# Reading a Nanobody Interface on a Glutaredoxin Family Protein

The target was a glutaredoxin family protein from an Acidobacteriota bacterium; the sequence studied may be only one domain of it. Glutaredoxins are typically small proteins that take part in thiol-disulfide redox chemistry.

Target sequence: MVMTITIYSRPGCHLCDEMKAVVTRTLERAGGDVRVEEVDISTDRDLEARYGLEIPVLLVSGRKVAKYRISEQELLRVIDQPQ

The binder was a nanobody, a single antibody domain that contacts its target through three variable loops (CDRs) and, sometimes, through the framework that supports them.

Starting nanobody: QVQLVESGGGLVQAGDSLRVSCAGSGFTFSDAYLGWFRQAPGKEREFVASITSEGNINYADSVRGRFTISRDNAESMMYLQMNSLKPEDTAVYYCAAVTRRRVSPNRVVENHYWGQGTQVTVSS

A model of the two together, with the target as the first chain:
Amino acid sequence: MVMTITIYSRPGCHLCDEMKAVVTRTLERAGGDVRVEEVDISTDRDLEARYGLEIPVLLVSGRKVAKYRISEQELLRVIDQPQ
Amino acid sequence: QVQLVESGGGLVQAGDSLRVSCAGSGFTFSDAYLGWFRQAPGKEREFVASITSEGNINYADSVRGRFTISRDNAESMMYLQMNSLKPEDTAVYYCAAVTRRRVSPNRVVENHYWGQGTQVTVSS
Repeated sequence: MVMTITIYSRPGCHLCDEMKAVVTRTLERAGGDVRVEEVDISTDRDLEARYGLEIPVLLVSGRKVAKYRISEQELLRVIDQPQ
Repeated sequence: QVQLVESGGGLVQAGDSLRVSCAGSGFTFSDAYLGWFRQAPGKEREFVASITSEGNINYADSVRGRFTISRDNAESMMYLQMNSLKPEDTAVYYCAAVTRRRVSPNRVVENHYWGQGTQVTVSS
């Protein structure tokens, strides 16, 4: 089963850049095959309405696990949980 | 079915050189961000070297000046030339690949892939 991580973000968002870095470093520690989707909400009216005040938003396998920030340690725990 | 297969590991003496290789298949190799990581017993996996699809290279401080990463896109191969090896370089060496593709104007997908590793042992 391939895990998917989804990041809702907007161009020019410094917190979004930090979240992407945390995801990258965490995946390097975990060492497993993973798919990452980065979604720019600024050009989608529905996504902007839904997430615009909360970005970055991090989903793991479709479930929201964080907004704004997450630590590498917390994300590792989420990734390592059995499915 | 993406595969990354490392080879070329072995037992060498301190001061020796060794070249490890990574063969990639099942993806567009020339578009990928490639790298080497290593994991010593009881330690976390750590970054060694990377090379972008454009050819930009980065090294961990501990290997800078001793290791050289390269890629051969025509053969779908990546290499790590390791010179002046030290016992602390002993580890399982993993190749990694990241493919990045824009699938719509507002969506980018990255896929992260890992090989199974090749053992490098440097005796004193």

Residues in both chains are numbered sequentially along the sequences shown, not by an antibody scheme. No laboratory measurement lies behind what follows: the structures and the binding effects alike are computational predictions.

The site centered on a target strand running from Val34 to Asp40, rich in acidic side chains (Glu37, Glu38, Asp40) but also offering Val34, Val36, Val39 and the basic Arg35. Beside it lay a helix end with Leu27, Glu28 and Arg29, and a loop with Gly31, Gly32 and Asp33.

In the starting model, the nanobody's CDR3 ran along this strand. Binder residues 106, 108, 110 and 112 formed backbone-to-backbone hydrogen bonds with target residues Asp40, Glu38, Val36 and Val34. Binder Arg100 and Arg107 formed salt bridges with target Glu38 and Glu37. From the framework, Phe37 and Trp114 packed against Glu28, Trp114 also reached Gly31, Gly32 and Asp33, Arg45 lay on Gly31, and Glu44 paired with Arg29.

Each variant below was compared with the baseline, the best design at that point.

## 1. p.Glu110Thr

This CDR3 mutation replaced an acidic residue with a small, neutral, polar one. Binder Glu110 had shared a backbone hydrogen bond with target Val36, while its negative charge sat close to that of target Glu38.

The variant was computed to be favorable and became the new baseline. Thr110 kept the backbone bond to Val36, and the clash of like charges was gone. Relief from that repulsion is the likely reason.

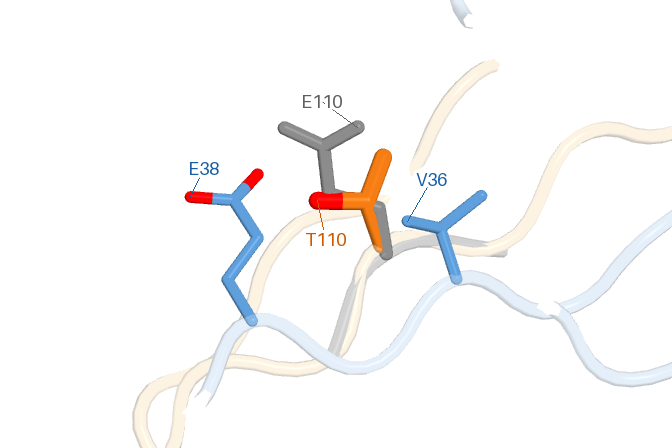
Close-up of p.Glu110Thr near target Val36 and Glu38, with the old side chain in gray, the new one in orange and the target's residues in blue. Here and below, any dashes link polar atoms that lie close in one sampled model; the text goes by what most predictions agree on, which may be fewer bonds.

## 2. p.Arg107Lys

Binder Arg107, in CDR3, had formed a salt bridge with target Glu37 and packed on Val39. Lysine kept the positive charge on a different side chain.

The mutation was computed to be neutral, so the baseline stood. Lys107 retained the salt bridge and the packing on Val39, and also lay against Glu37, though its charge came near that of target Arg35. The preserved positive charge probably explains why so little changed.

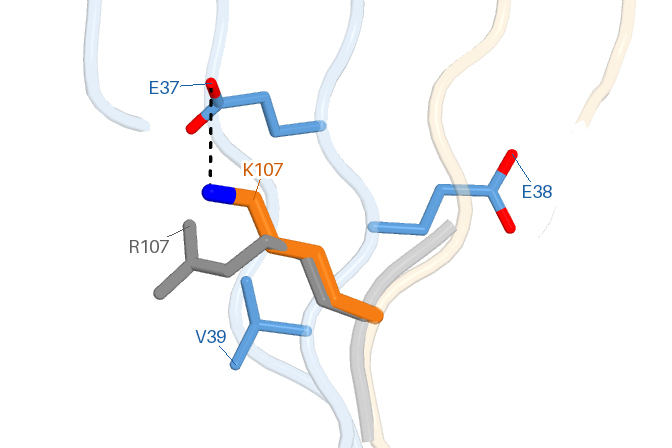
Close-up of p.Arg107Lys with target Glu37, Glu38 and Val39.

## 3. p.Arg107Ile

Here the same baseline residue, Arg107, with its salt bridge to target Glu37 and its packing on Val39, gave way to an uncharged, greasy side chain.

This variant was computed to be strongly unfavorable and was set aside. The model could not place the complex with confidence, so there were no new contacts to interpret. A plausible cause is the loss of positive charge opposite an acidic stretch of the target, a charge that lysine had kept.

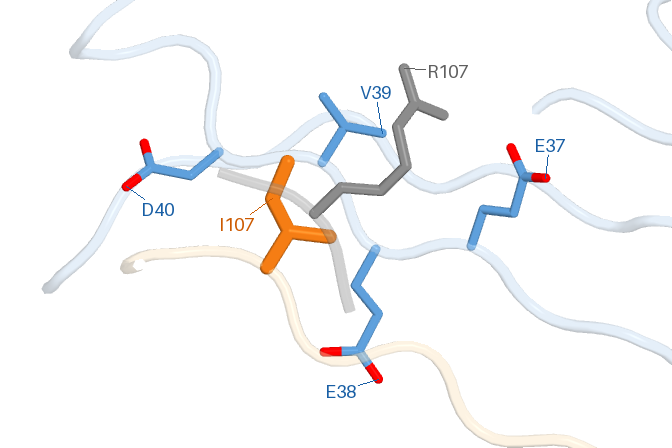
Close-up of p.Arg107Ile, laid onto the earlier design's pose, with target Glu37, Glu38, Val39 and Asp40.

## 4. p.Asn106Phe

Binder Asn106 sat at the end of the CDR3 pairing, beside target Asp40. It packed on that residue and bonded to its backbone twice over, once through its own backbone and once through its side chain. The mutation introduced a large aromatic ring.

It was computed to be unfavorable, and Asn106 stayed. Phe106 kept the backbone pairing and the packing on Asp40 and added contact with Thr43, but the side-chain hydrogen bond was lost. The ring may simply have been too bulky for a place that had held a small side chain.

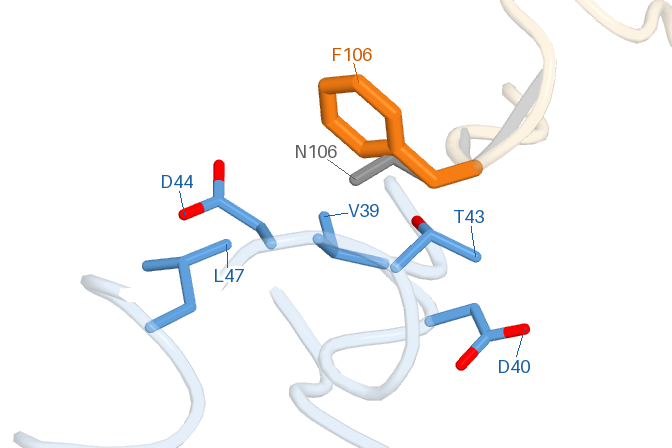
Close-up of p.Asn106Phe with target Val39, Asp40, Thr43, Asp44 and Leu47.

## 5. p.Arg100Tyr

In CDR3, binder Arg100 had formed a salt bridge with target Glu38. Tyrosine removed the positive charge and put a polar aromatic ring in its place.

The result was computed to be neutral, leaving the baseline unchanged. Tyr100 made no lasting contact with the target, and binder Arg107 now came close to the like charge of target Arg35. The Arg100 salt bridge therefore seems to have contributed little overall, perhaps because it was exposed to water.

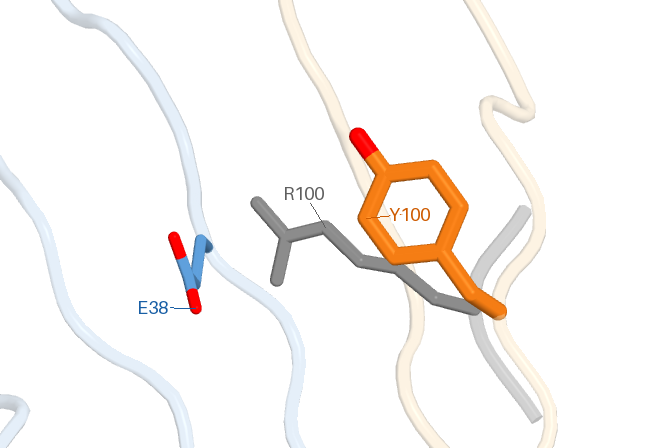
Close-up of p.Arg100Tyr with target Glu38.

## 6. p.Asn106Val

Position 106 was changed again, this time to a compact hydrophobic residue. The baseline Asn106 still packed on target Asp40 and bonded to its backbone through both backbone and side chain.

The mutation was computed to be neutral and was not carried forward. Val106 kept the backbone pairing and the packing but not the side-chain hydrogen bond. Losing that bond was evidently tolerable in the model when the replacement was small.

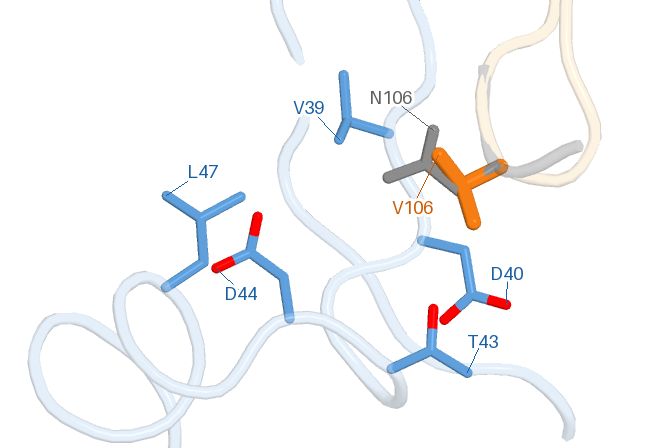
Close-up of p.Asn106Val with target Val39, Asp40, Thr43, Asp44 and Leu47.

## 7. p.Tyr113Asn

Near the end of CDR3, binder Tyr113 made only slight contact with target Asp33. Asparagine was smaller and more polar.

This variant was computed to be neutral, and the baseline held. Asn113 hydrogen-bonded to Asp33 and packed on it, while binder Arg45 settled against Gly31. The added polar contact may have been offset by the cost of drawing both partners away from water.

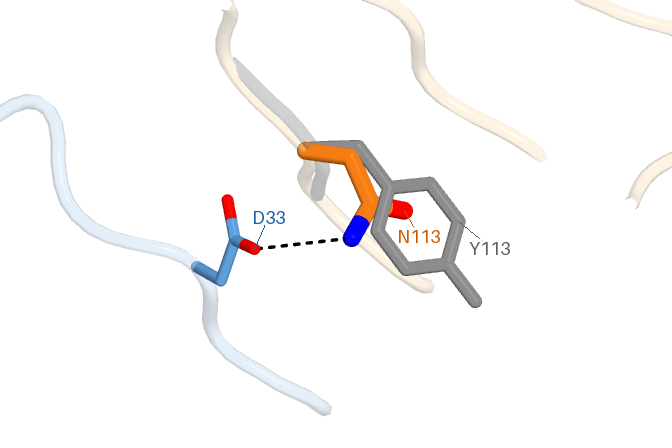
Close-up of p.Tyr113Asn with target Asp33.

## 8. p.Val109Ala

Binder Val109, in CDR3, had packed on target Arg35. The mutation trimmed it to a single methyl group.

It was computed to be neutral, so valine remained. Ala109 touched Arg35, Val36 and Glu37 only lightly, and binder Arg101 moved near the like charge of Arg35. The valine's extra bulk probably mattered little here.

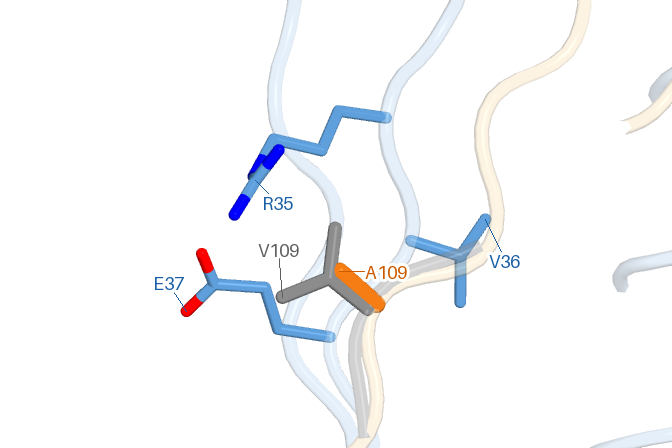
Close-up of p.Val109Ala with target Arg35, Val36 and Glu37.

## 9. p.Tyr113Phe

This mutation removed only the hydroxyl group of binder Tyr113, whose contact with target Asp33 was slight.

The change was computed to be neutral, and the baseline was retained. Phe113 touched Asp33 just as lightly, and binder Arg45 again packed on Gly31. The hydroxyl group apparently did little at this edge of the interface.

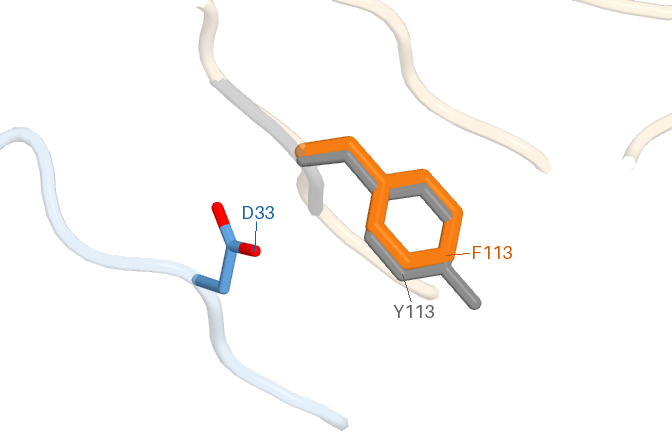
Close-up of p.Tyr113Phe with target Asp33.

## 10. p.Val108Ala

Binder Val108 lay in the middle of the CDR3 pairing and shared a backbone hydrogen bond with target Glu38. Alanine shortened the side chain.

The variant was computed to be unfavorable and was dropped. Yet Ala108 kept the bond to Glu38, and binder Arg45 even gained packing on Gly31. The contacts do not explain the setback.

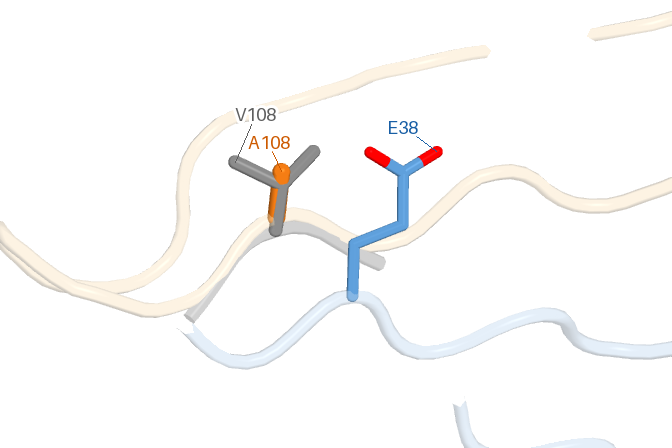
Close-up of p.Val108Ala with target Glu38.

## 11. p.Asn106Arg

Arginine brought length and a positive charge to position 106, where Asn106 had packed on target Asp40 and bonded to its backbone through both backbone and side chain.

The mutation was computed to be unfavorable; asparagine was kept. Arg106 preserved the backbone pairing and the packing, but the side-chain hydrogen bond disappeared and no salt bridge with Asp40 formed. As with phenylalanine, size may have been the problem.

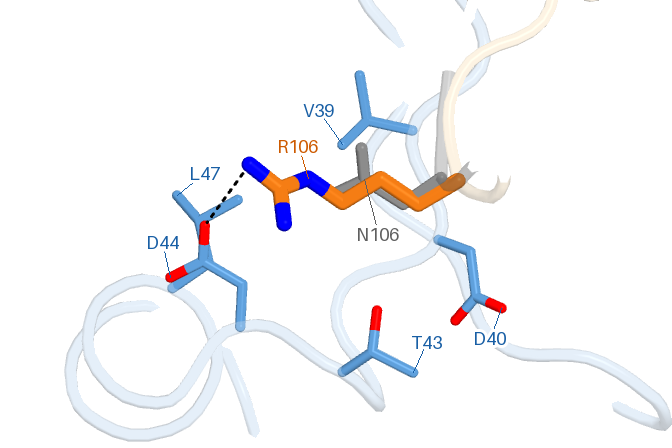
Close-up of p.Asn106Arg with target Val39, Asp40, Thr43, Asp44 and Leu47.

## 12. p.Asn111Trp

Binder Asn111, in CDR3, grazed target Val34 and Arg35. Tryptophan, the largest natural side chain, took its place.

This was computed to be strongly unfavorable, and the baseline was unchanged. The predicted complex was too uncertain for its contacts to be read. So large a side chain may not have fitted where a small one had only brushed the target.

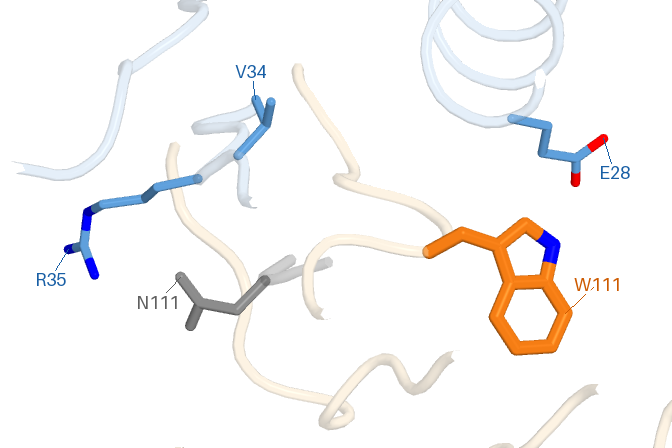
Close-up of p.Asn111Trp, laid onto the earlier design's pose, with target Glu28, Val34 and Arg35.

## 13. p.His112Phe

Binder His112, in CDR3, had packed on target Leu27 and paired through its backbone with Val34. Phenylalanine kept an aromatic ring but made it nonpolar.

The mutation was computed to be favorable and joined p.Glu110Thr in the new baseline. Phe112 kept the earlier contacts and extended its packing to Thr24 and Val36, while binder Arg45 packed on Gly31 and its side chain bonded to that residue's backbone. A nonpolar ring likely suited Leu27 and Val36 better.

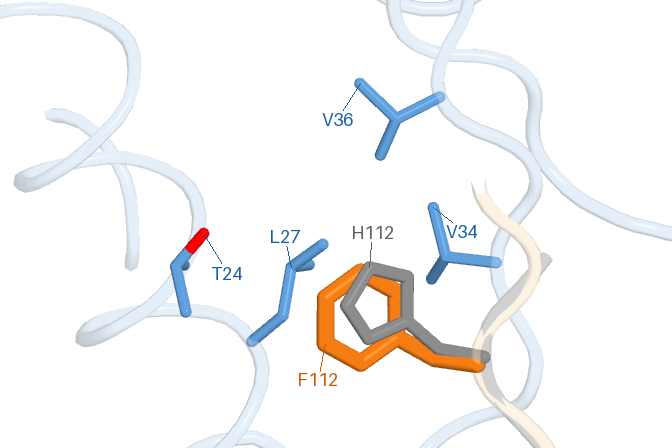
Close-up of p.His112Phe with target Thr24, Leu27, Val34 and Val36.

## 14. p.Thr110Glu

This variant returned glutamate to position 110, now alongside Phe112. The baseline Thr110 held a backbone hydrogen bond with target Val36.

It was computed to be strongly unfavorable, and threonine stayed. The bond to Val36 survived, but binder Phe112 lost its packing on Thr24. A negative charge near the acidic Glu38 is again the likeliest culprit.

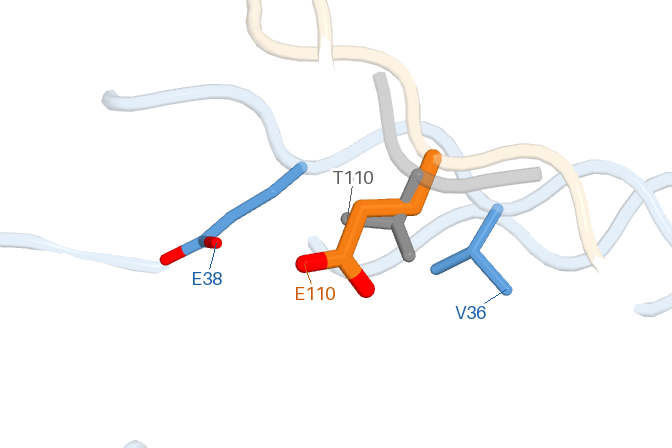
Close-up of p.Thr110Glu with target Val36 and Glu38.

## 15. p.Tyr113Asn

The asparagine mutation was repeated in the new baseline, where Tyr113 still had only slight contact with target Asp33.

Once more it was computed to be neutral, and tyrosine was kept. Asn113 again packed on Asp33 and hydrogen-bonded to it. As before, the gain may have been cancelled by the cost of giving up water.

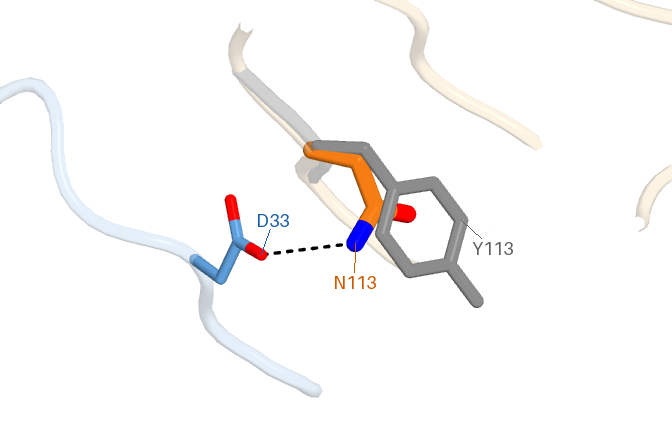
Close-up of p.Tyr113Asn, in the baseline carrying Phe112, with target Asp33.

## 16. p.Asn111Pro

In the current baseline, binder Asn111 packed on target Arg35. Proline replaced it with a rigid residue that restricts the backbone.

The variant was computed to be strongly unfavorable and was rejected. The model settled on no dependable placement, so its contacts could not be compared. Proline's rigidity may have disturbed the CDR3 shape on which the neighboring backbone pairing relied.

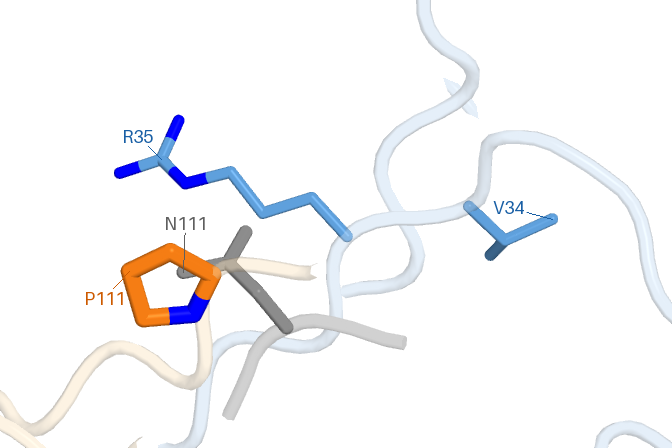
Close-up of p.Asn111Pro with target Val34 and Arg35.

## 17. p.Thr110Leu

Leucine offered a larger, wholly nonpolar side chain at position 110, where binder Thr110 shared a backbone hydrogen bond with target Val36.

The mutation was computed to be strongly unfavorable, leaving the baseline in place. Leu110 kept that bond and packed on target Glu38. A greasy side chain against a charged one was probably a poor match.

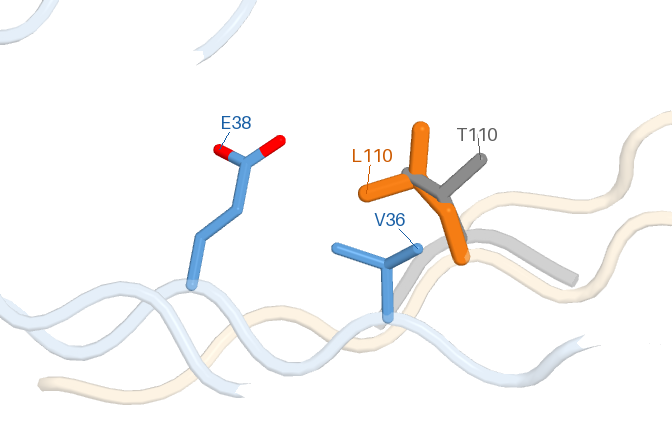
Close-up of p.Thr110Leu with target Val36 and Glu38.

## The final design

The best design carried two mutations, p.Glu110Thr and p.His112Phe, and was computed to be strongly favorable relative to the start.

Final nanobody: QVQLVESGGGLVQAGDSLRVSCAGSGFTFSDAYLGWFRQAPGKEREFVASITSEGNINYADSVRGRFTISRDNAESMMYLQMNSLKPEDTAVYYCAAVTRRRVSPNRVVTNFYWGQGTQVTVSS

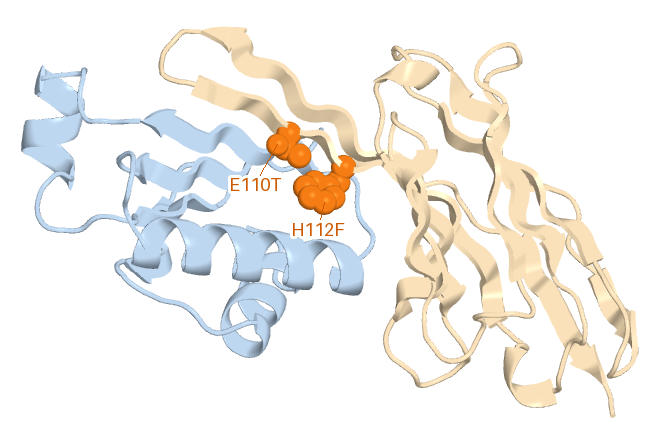
The whole final complex, with the target in pale blue, the binder in pale orange and the side chains that differ from the start as orange spheres.

## What this target wants from a binder

The predictions favor a CDR3 that pairs backbone to backbone with the target strand from Val34 to Asp40. That pairing was not enough by itself: several variants kept their backbone bond and still fared worse, so side chains must suit their surroundings.

At binder position 112, the predictions favor a nonpolar aromatic ring, which packs on Thr24, Leu27 and Val36. At 110, they favor small, neutral threonine over glutamate or leucine. At 107, a positive charge facing Glu37 appears important, whether from arginine or lysine. At 106, asparagine and valine were equally acceptable, while bulkier phenylalanine and arginine were not. Position 111 tolerated neither tryptophan nor proline, and valine was preferred to alanine at 108 for reasons the contacts leave open.

Positions 100, 109 and 113 were more forgiving of the changes tried. The framework contacts of Phe37, Glu44, Arg45 and Trp114 were never tested by mutation, so their importance is only suggested by the model.

Above all, the predictions advise against placing negative charge beside Glu38, removing positive charge opposite Glu37, or forcing bulk or rigidity into the tightly paired part of CDR3.